# Side-chain swaps in a nanobody against an Intrasporangiaceae surface antigen

The target was a surface antigen from Intrasporangiaceae, possibly a single domain of it.

Target sequence: MCRGLGLGSSASAVCSAVRSLFGPLSIGGYRAGDSGDHGAGKAADIMVDNFAEGDAIAAFVMAHAGELNVKYVIWKQRIWHPGGGWKAMADRGSPTQNHYDHVHVSVN

Starting nanobody, numbered sequentially along the chain: EVQLVESGGGLVQPGRSLTLSCAASGFTVRTTFMGWYRQAPGKQRELVAAIVKETIVYADSVKGRFTISRDNAKNSIYLQMNSLRPEDTALYYCAALRLSELGGYWGQGTQVTVSS

Modelled complex:
């Protein structure tokens, strides 16, 4: 389901679970040259068509954060860490950079 | 052995209410991602509402009119649909996503028709 995205096992599990219910969403994974989680195969950018879809995906990932080895989730200009609540993020200058069109999941 | 059985659909006039039920078997709804989806003729299936643990999500088109709830003792979820409109006409599906078996499960659907 998620082969070819360059993801490690935990990020692949996130991708597979999300696609199983929400359908064949576009998911961005490994980025060569990226020094962060995308460069390590530890991040998935899950593209969504609407806010309800993104809200549902984020809720699913958060509910299973332990099993999915989640480090943090970013959605609608807010970041969430396991054990904490949503925290507002600074404006990064665009809807895409502010995560209004995708749910970002980083794993440990 | 996983089953989702929807009920409660029907024909109603605009402005009226309906309650949909989904009885689950083969797993517990308590900690499972559970959702209501709908598909109108000629349209793609869309998320209406979802519940997982303490989090509830609604599509913008139904906020303030629809309420999802969960009854752990009856292993069921419900969708209370108030102020129904003709555009709510669709086949409504109960769905579950179970992480341990990596798959979505779908009921057969219950028809809701909102017409004069």
């Amino acid at each position: 389901m998620c082969r070819g995205l360059g993801l490690g096992s935990s990020a692949s599990a996130v991708c597979s679970a999300v696609r199983s219910l929400f359908g064949p969403l576009s998911i961005g994974g490994y980025r060569a040259g990226d020094s962060g989680d995308h460069g390590a195969g530890k991040a998935a950018d899950i593209m969504v068509d609407n806010f309800a879809e993104g809200d549902a995906i984020a809720a699913f990932v958060m509910a299973h954060a332990g099993e999915l080895n989640v480090k943090y989730v970013i959605w609608k200009q807010r970041i969430w860490h396991p054990g904490g609540g949503w925290k507002a993020m600074a404006d990064r200058g665009s809807p895409t950079q502010n995560h209004y069109d995708h749910v970002h999941v980083s794993v440990n | 052995e996983v089953q989702l059985v929807e009920s409660g659909g029907g024909l109603v006039q605009p402005g009226r209410s309906l309650t949909l039920s989904c009885a689950a078997s083969g797993f517990t709804v308590r900690t499972t991602f559970m959702g209501w989806y709908r598909q109108a003729p000629g349209k793609q299936r869309e998320l209406v509402a979802a519940i997982v643990k303490e989090t509830i999500v609604y599509a913008d088109s139904v906020k303030g009119r629809f309420t999802i709830s969960r009854d752990n003792a009856k292993n069921s979820i419900y969708l209370q649909m108030n102020s129904l409109r003709p555009e709510d006409t669709a086949l409504y599906y109960c769905a579950a996503l179970r992480l341990s078996e990596l798959g979505g499960y779908w009921g057969q659907g219950t028809q809701v028709t909102v017409s004069s």

All structures and effects described here came from computation, and none was measured in an experiment.

## Phe33Leu and Leu99Val

The first mutant combined Phe33Leu in CDR1 with Leu99Val in CDR3, and predicted affinity fell sharply. In the starting design, which remained the incumbent, Phe33 lay against the target's Leu21, Phe22, Ala56 and Phe60, while binder Leu99 met target His64, Glu67 and Leu68. The mutant could not be placed reliably, and neither shortened side chain could be blamed alone.

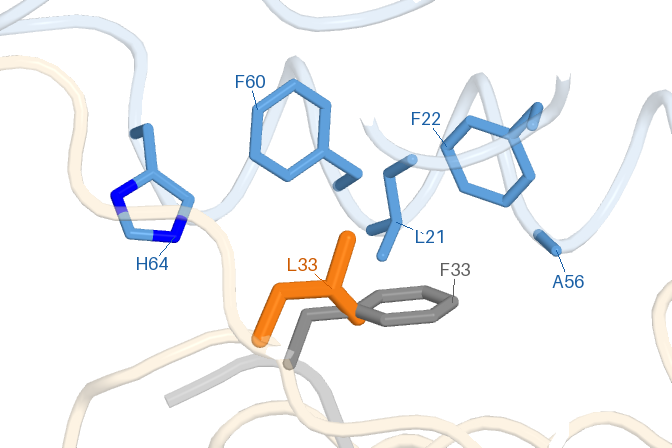
Phe33Leu beside target Leu21, Phe22, Ala56 and Phe60, with the old side chain gray, the new one orange and target residues blue. Only one of the repeated predictions is pictured each time, with dashes for its possible hydrogen bonds; some don't hold up in repeat predictions, and the text doesn't count them.

## Val52Thr

Val52Thr in CDR2 brought a steep fall in predicted affinity. Valine had rested on target Ala59 and Ala63, whereas threonine gave no dependable model of the complex. The two are similar in shape, so the likely cost was setting a hydroxyl against a nonpolar surface.

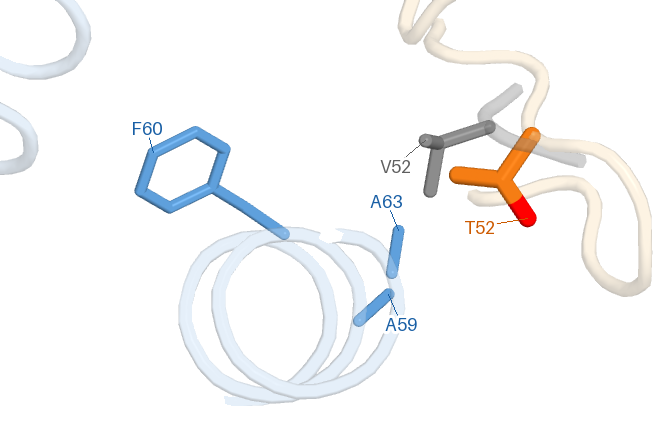
Val52Thr beside target Ala59, Phe60 and Ala63.

## Ala95Lys

With Ala95Lys at the base of CDR3, predicted affinity fell. Alanine had only grazed target Leu21; lysine leaned on it and hydrogen-bonded to the backbone of target Ser20. However, the binder's framework Trp106 lost its own contact with that leucine, suggesting that the long, charged side chain displaced useful packing.

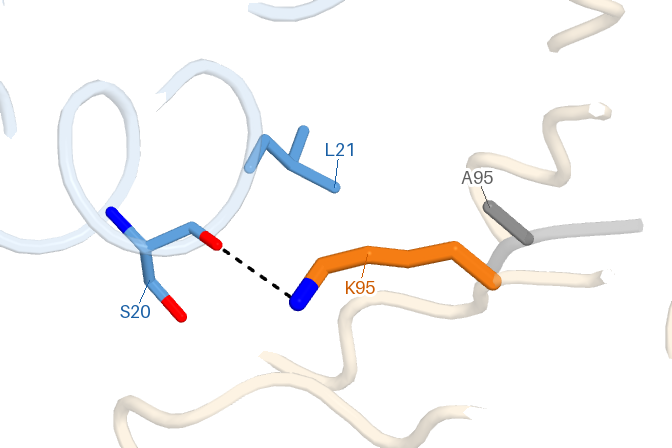
Ala95Lys near target Ser20 and Leu21.

## Lys53Gly and Val57Ile

Pairing Lys53Gly with Val57Ile in CDR2 left predicted affinity about level. Glycine gave up lysine's packing against target Ala63 and the hydrogen bond to its backbone, and binder Val52 also lost touch with that alanine. Isoleucine retained valine's contacts with target Ala52, Asp55 and Ala56. Either the losses mattered little or isoleucine offset them. Neither swap was kept.

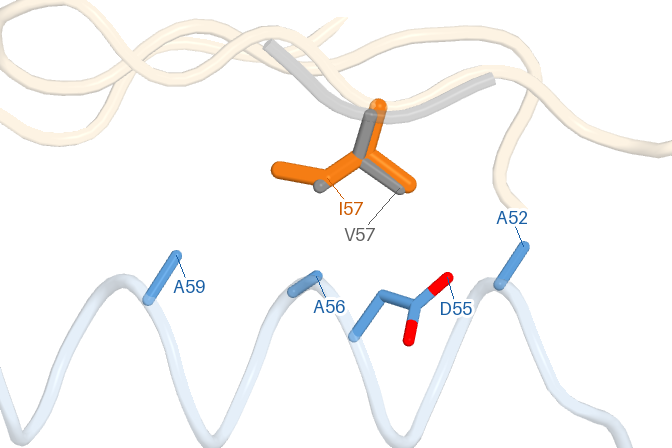
Val57Ile alongside target Ala52, Asp55, Ala56 and Ala59.

## Thr31Gln and Val52Thr

When Thr31Gln in CDR1 accompanied Val52Thr, predicted affinity fell far below the incumbent's. Binder Thr31 had only brushed target His64, while binder Val52 had covered target Ala59 and Ala63. No trustworthy complex emerged. Val52Thr had done similar damage alone, and glutamine did not rescue it.

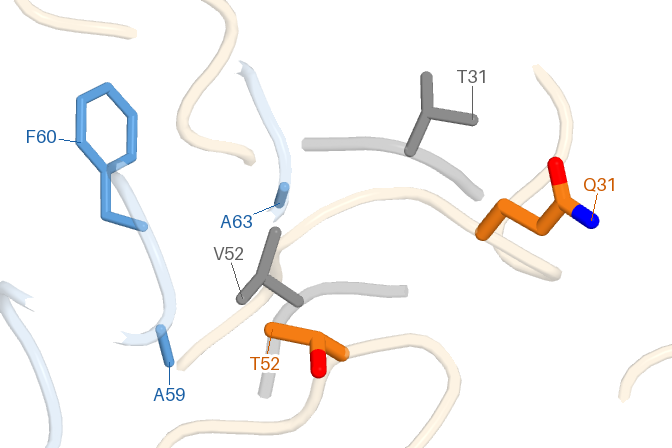
Val52Thr and Thr31Gln, shown with target Ala59, Phe60 and Ala63.

## Lys53Leu

The CDR2 swap Lys53Leu made little difference to predicted affinity and was not retained. Leucine still touched target Ala63 but lacked lysine's hydrogen bond to its backbone. Together with the glycine mutant, this suggested that both the bond and the positive charge were dispensable.

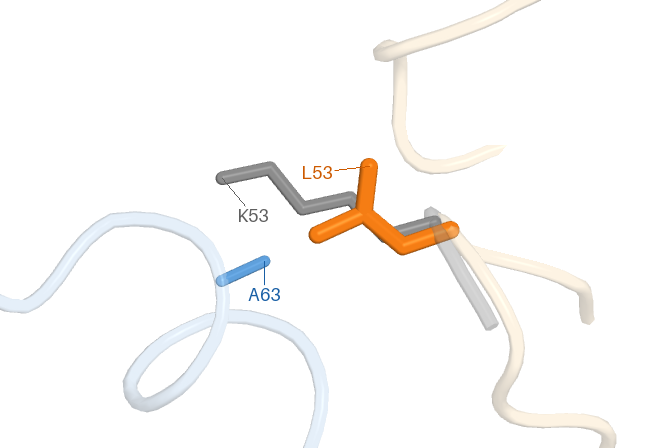
Lys53Leu next to target Ala63.

## Thr55Ile and Gly103Asn

Thr55Ile in CDR2 came with Gly103Asn in CDR3, and predicted affinity rose sharply, making this mutant the incumbent. Isoleucine preserved threonine's contact with target Ala59 and also reached target Met62, a natural partner for a nonpolar side chain.

Asparagine, like glycine, only skimmed target Ser20. Beside it, however, binder Leu102 now met target Ala13, and the backbone of binder Gly104 hydrogen-bonded to target Ser20. Broader hydrophobic coverage, a better-seated CDR3 or both could have produced the gain.

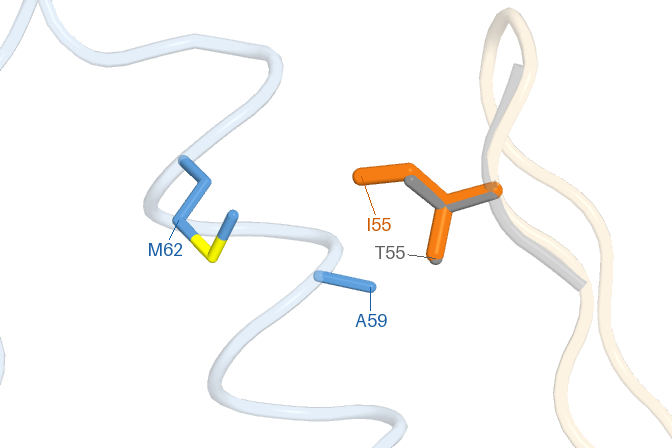
Thr55Ile beside target Ala59 and Met62.

## Val57Ile and Leu99Tyr

Adding Val57Ile in CDR2 and Leu99Tyr in CDR3 made predicted affinity fall steeply. In the incumbent, Val57 touched target Asp55, and Leu99 sat among target His64, Glu67 and Leu68. The mutant had no credible bound arrangement. Since Val57Ile had appeared in a neutral pair, the bulky tyrosine was the likelier cause, although it was not tested alone.

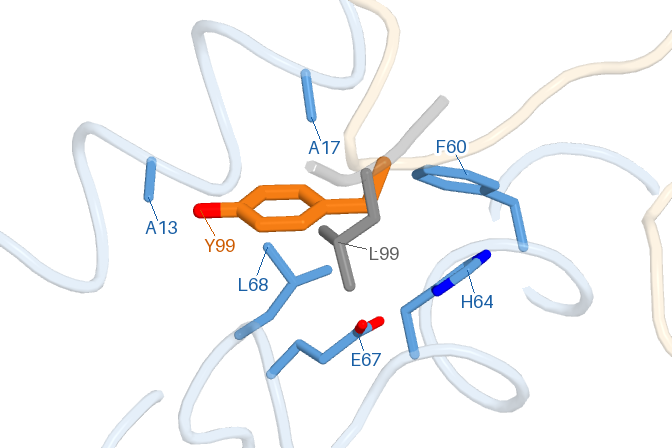
Leu99Tyr with nearby target residues, including Phe60, His64, Glu67 and Leu68.

## Leu97Asn

After Leu97Asn in CDR3, predicted affinity fell heavily. Leucine had nestled among target Ala17, Leu21 and Phe60, and with asparagine the nanobody's placement became uncertain. An amide is costly to remove from water, and these nonpolar side chains probably offered little in return.

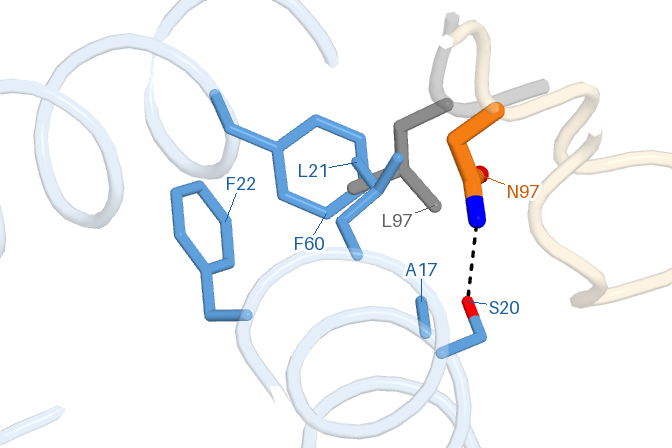
Leu97Asn amid target Ala17, Ser20, Leu21, Phe22 and Phe60.

## Tyr58Phe

With Tyr58Phe in CDR2, predicted affinity held steady, and the incumbent stayed. Both rings made only glancing contact with target Ala52, so the tyrosine hydroxyl apparently contributed little to the interface.

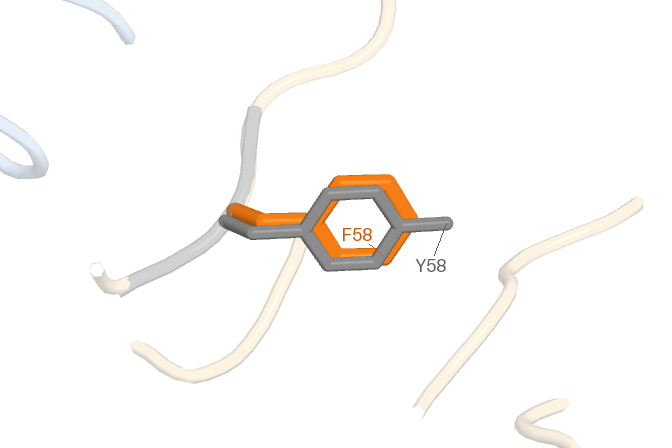
Tyr58Phe, with no target residue close enough to be drawn.

## Leu97Phe

Leu97Phe in CDR3 caused a large fall in predicted affinity. The ring kept leucine's contacts with target Ala17, Leu21 and Phe60 and added target Ser20. Yet binder Leu102 came away from target Ala13, and binder Trp106 from target Leu21. The extra bulk seemed to unsettle neighboring packing, so hydrophobicity alone was evidently insufficient.

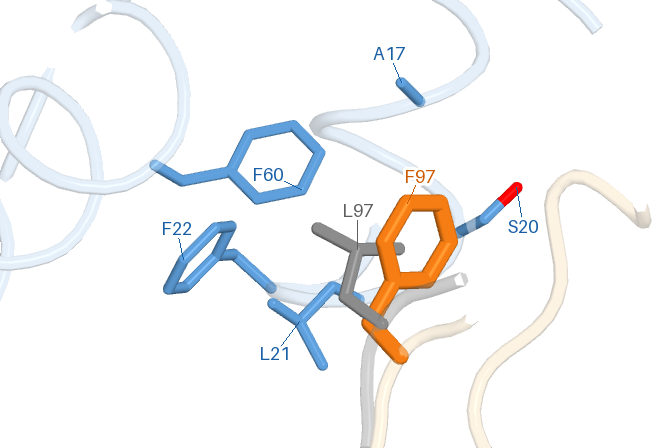
Leu97Phe amid target Ala17, Ser20, Leu21, Phe22 and Phe60.

## Asn103Ser

The CDR3 swap Asn103Ser left predicted affinity essentially unchanged and was not carried forward. Both side chains scarcely reached target Ser20. The backbone of binder Leu102 gained a hydrogen bond to that serine without evident benefit, perhaps because it merely replaced a bond to water.

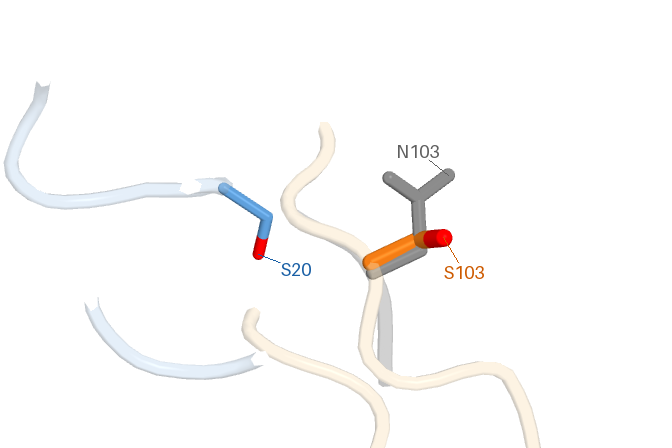
Asn103Ser near target Ser20.

## Phe33Met

For Phe33Met in CDR1, the fall in predicted affinity was severe. Methionine held on to target Ala56 and Phe60 but lost the ring's contacts with target Leu21 and Phe22. A slender, flexible chain apparently could not span this hydrophobic patch as phenylalanine had.

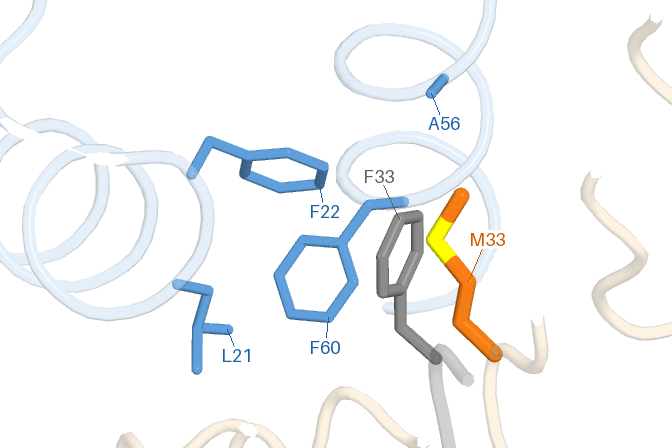
Phe33Met beside target Leu21, Phe22, Ala56 and Phe60.

## Phe33Trp

At the same position, Phe33Trp made predicted affinity fall, though less than methionine had. Tryptophan retained the contacts with target Leu21, Phe22, Ala56 and Phe60 and added a hydrogen bond to that alanine's backbone. The contacts did not explain the decline; the larger ring may have fitted less comfortably.

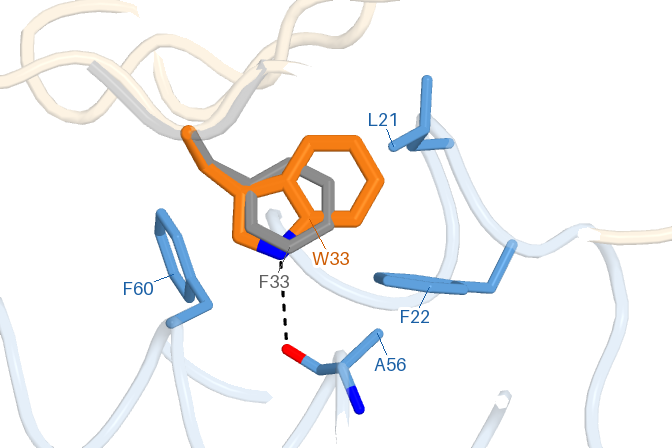
Phe33Trp beside target Leu21, Phe22, Ala56 and Phe60.

## Leu99Val

When Leu99Val in CDR3 was tried alone, predicted affinity rose, and the mutant became the incumbent. Valine kept leucine's contacts with target His64, Glu67 and Leu68 and added target Phe60. Its compact shape may have let the loop settle closer. In hindsight, this pointed to Phe33Leu as the first mutant's problem, although the background sequence had since changed.

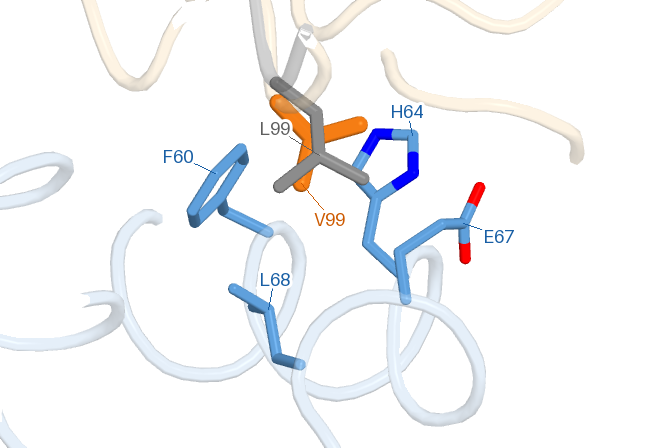
Leu99Val among target Phe60, His64, Glu67 and Leu68.

## Ile55Ala and Gly104Ala

Together, Ile55Ala in CDR2 and Gly104Ala in CDR3 hardly moved predicted affinity, and neither was kept. Binder Ala55 lost target Met62 and only grazed target Ala59. Meanwhile, binder Ala104 preserved glycine's backbone hydrogen bond and added packing against target Ser20 and Leu21, and the binder's Tyr37 also reached that leucine. A loss in one loop may have canceled a gain in the other.

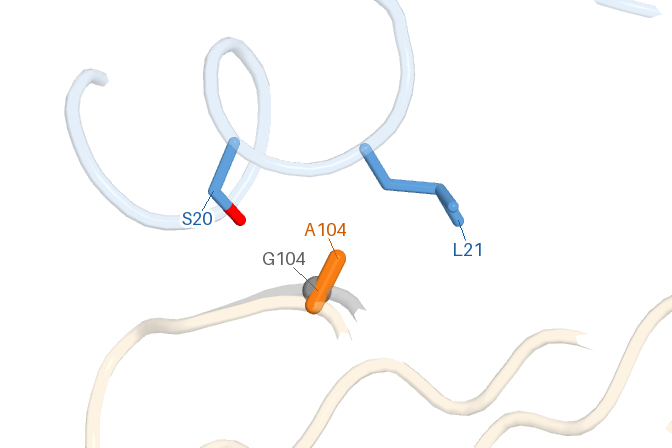
Gly104Ala next to target Ser20 and Leu21.

## Leu97Val and Val99Ile

The CDR3 pair Leu97Val and Val99Ile produced a sharp fall in predicted affinity. Binder Val97 no longer reached target Ala17, and binder Ile99 lost target Phe60. The incumbent's Leu102 contact with target Ala17 also disappeared, as did its Thr31 backbone hydrogen bond to target His64. A new bond from binder Tyr37 to the backbone of target Leu21 did not compensate. The loop probably fitted less closely, but either swap could have been responsible.

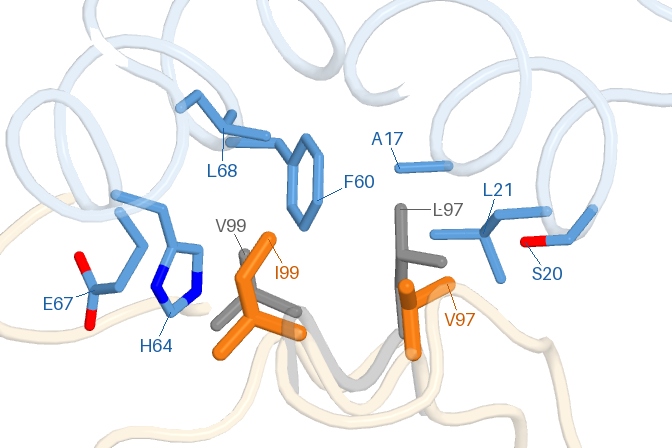
Leu97Val and Val99Ile with target residues including Ala17, Leu21, Phe60 and His64.

## Phe33Leu and Asn103Ala

With Phe33Leu in CDR1 and Asn103Ala in CDR3, predicted affinity fell a long way. The complex could not be modeled with confidence. Binder Asn103 had been peripheral and had tolerated serine, so suspicion rested mainly on removing the ring that covered target Leu21, Phe22, Ala56 and Phe60.

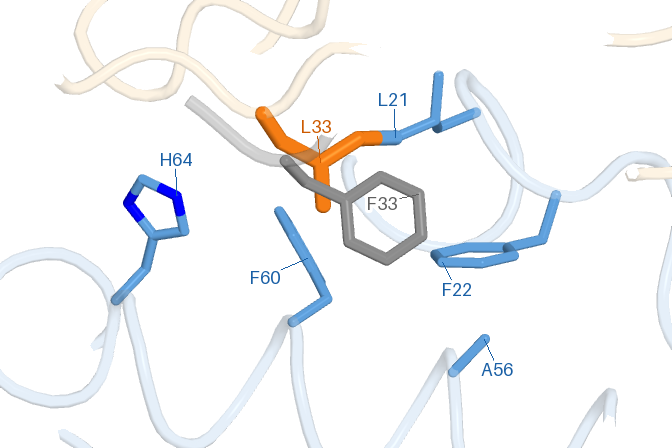
Phe33Leu near target Leu21, Phe22, Ala56, Phe60 and His64.

## Gly104Val

Gly104Val in CDR3 led to a deep fall in predicted affinity. Valine touched target Leu21 but gave up glycine's backbone hydrogen bond to target Ser20. The disturbance spread: binder Phe33 lost target Leu21, binder Thr31 lost its bond to target His64, and binder Leu97 traded target Ala17 for Phe22. Alanine had preserved the bond to the serine, so the branched side chain was probably too bulky here.

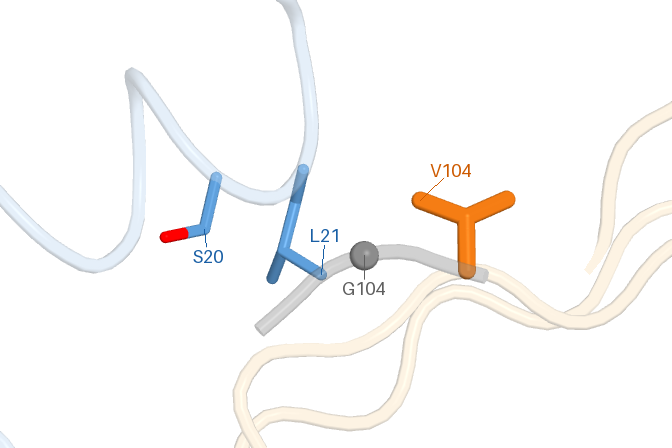
Gly104Val next to target Ser20 and Leu21.

## The nanobody with Thr55Ile, Leu99Val and Gly103Asn

The best design carried Thr55Ile, Leu99Val and Gly103Asn. Its interface was modeled with confidence, and its predicted affinity stood far above that of the starting nanobody.

Final sequence: EVQLVESGGGLVQPGRSLTLSCAASGFTVRTTFMGWYRQAPGKQRELVAAIVKEIIVYADSVKGRFTISRDNAKNSIYLQMNSLRPEDTALYYCAALRVSELNGYWGQGTQVTVSS

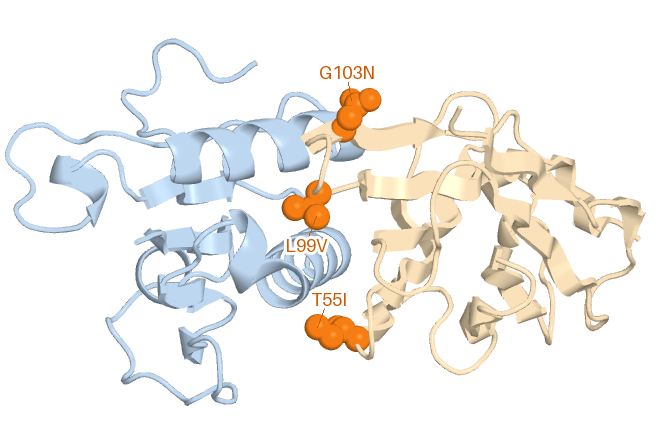
The whole final complex, with the target pale blue, the binder pale orange and the side chains that differ from the start as orange spheres.

## What the predictions favored

The predictions favored closely fitted nonpolar side chains against the target's helices. At the center, the binder did best with Phe33 and Leu97, both against target Leu21 and Phe60. Around them, the preferred binder residues were Val52 on target Ala59 and Ala63, and a compact Val99 among target Phe60, His64, Glu67 and Leu68.

Binder Ile55 extended the interface to target Met62, though its benefit was never separated from that of Gly103Asn. A small residue at binder position 104 preserved the backbone hydrogen bond to target Ser20, while binder positions 53, 58 and 103 tolerated some variation.

The changes to avoid were polar groups at binder positions 52 and 97, smaller or larger replacements for Phe33, and added bulk at 95 or 97, or as much as a valine at 104. An extra hydrogen bond did not guarantee higher predicted affinity, particularly when neighboring packing was lost.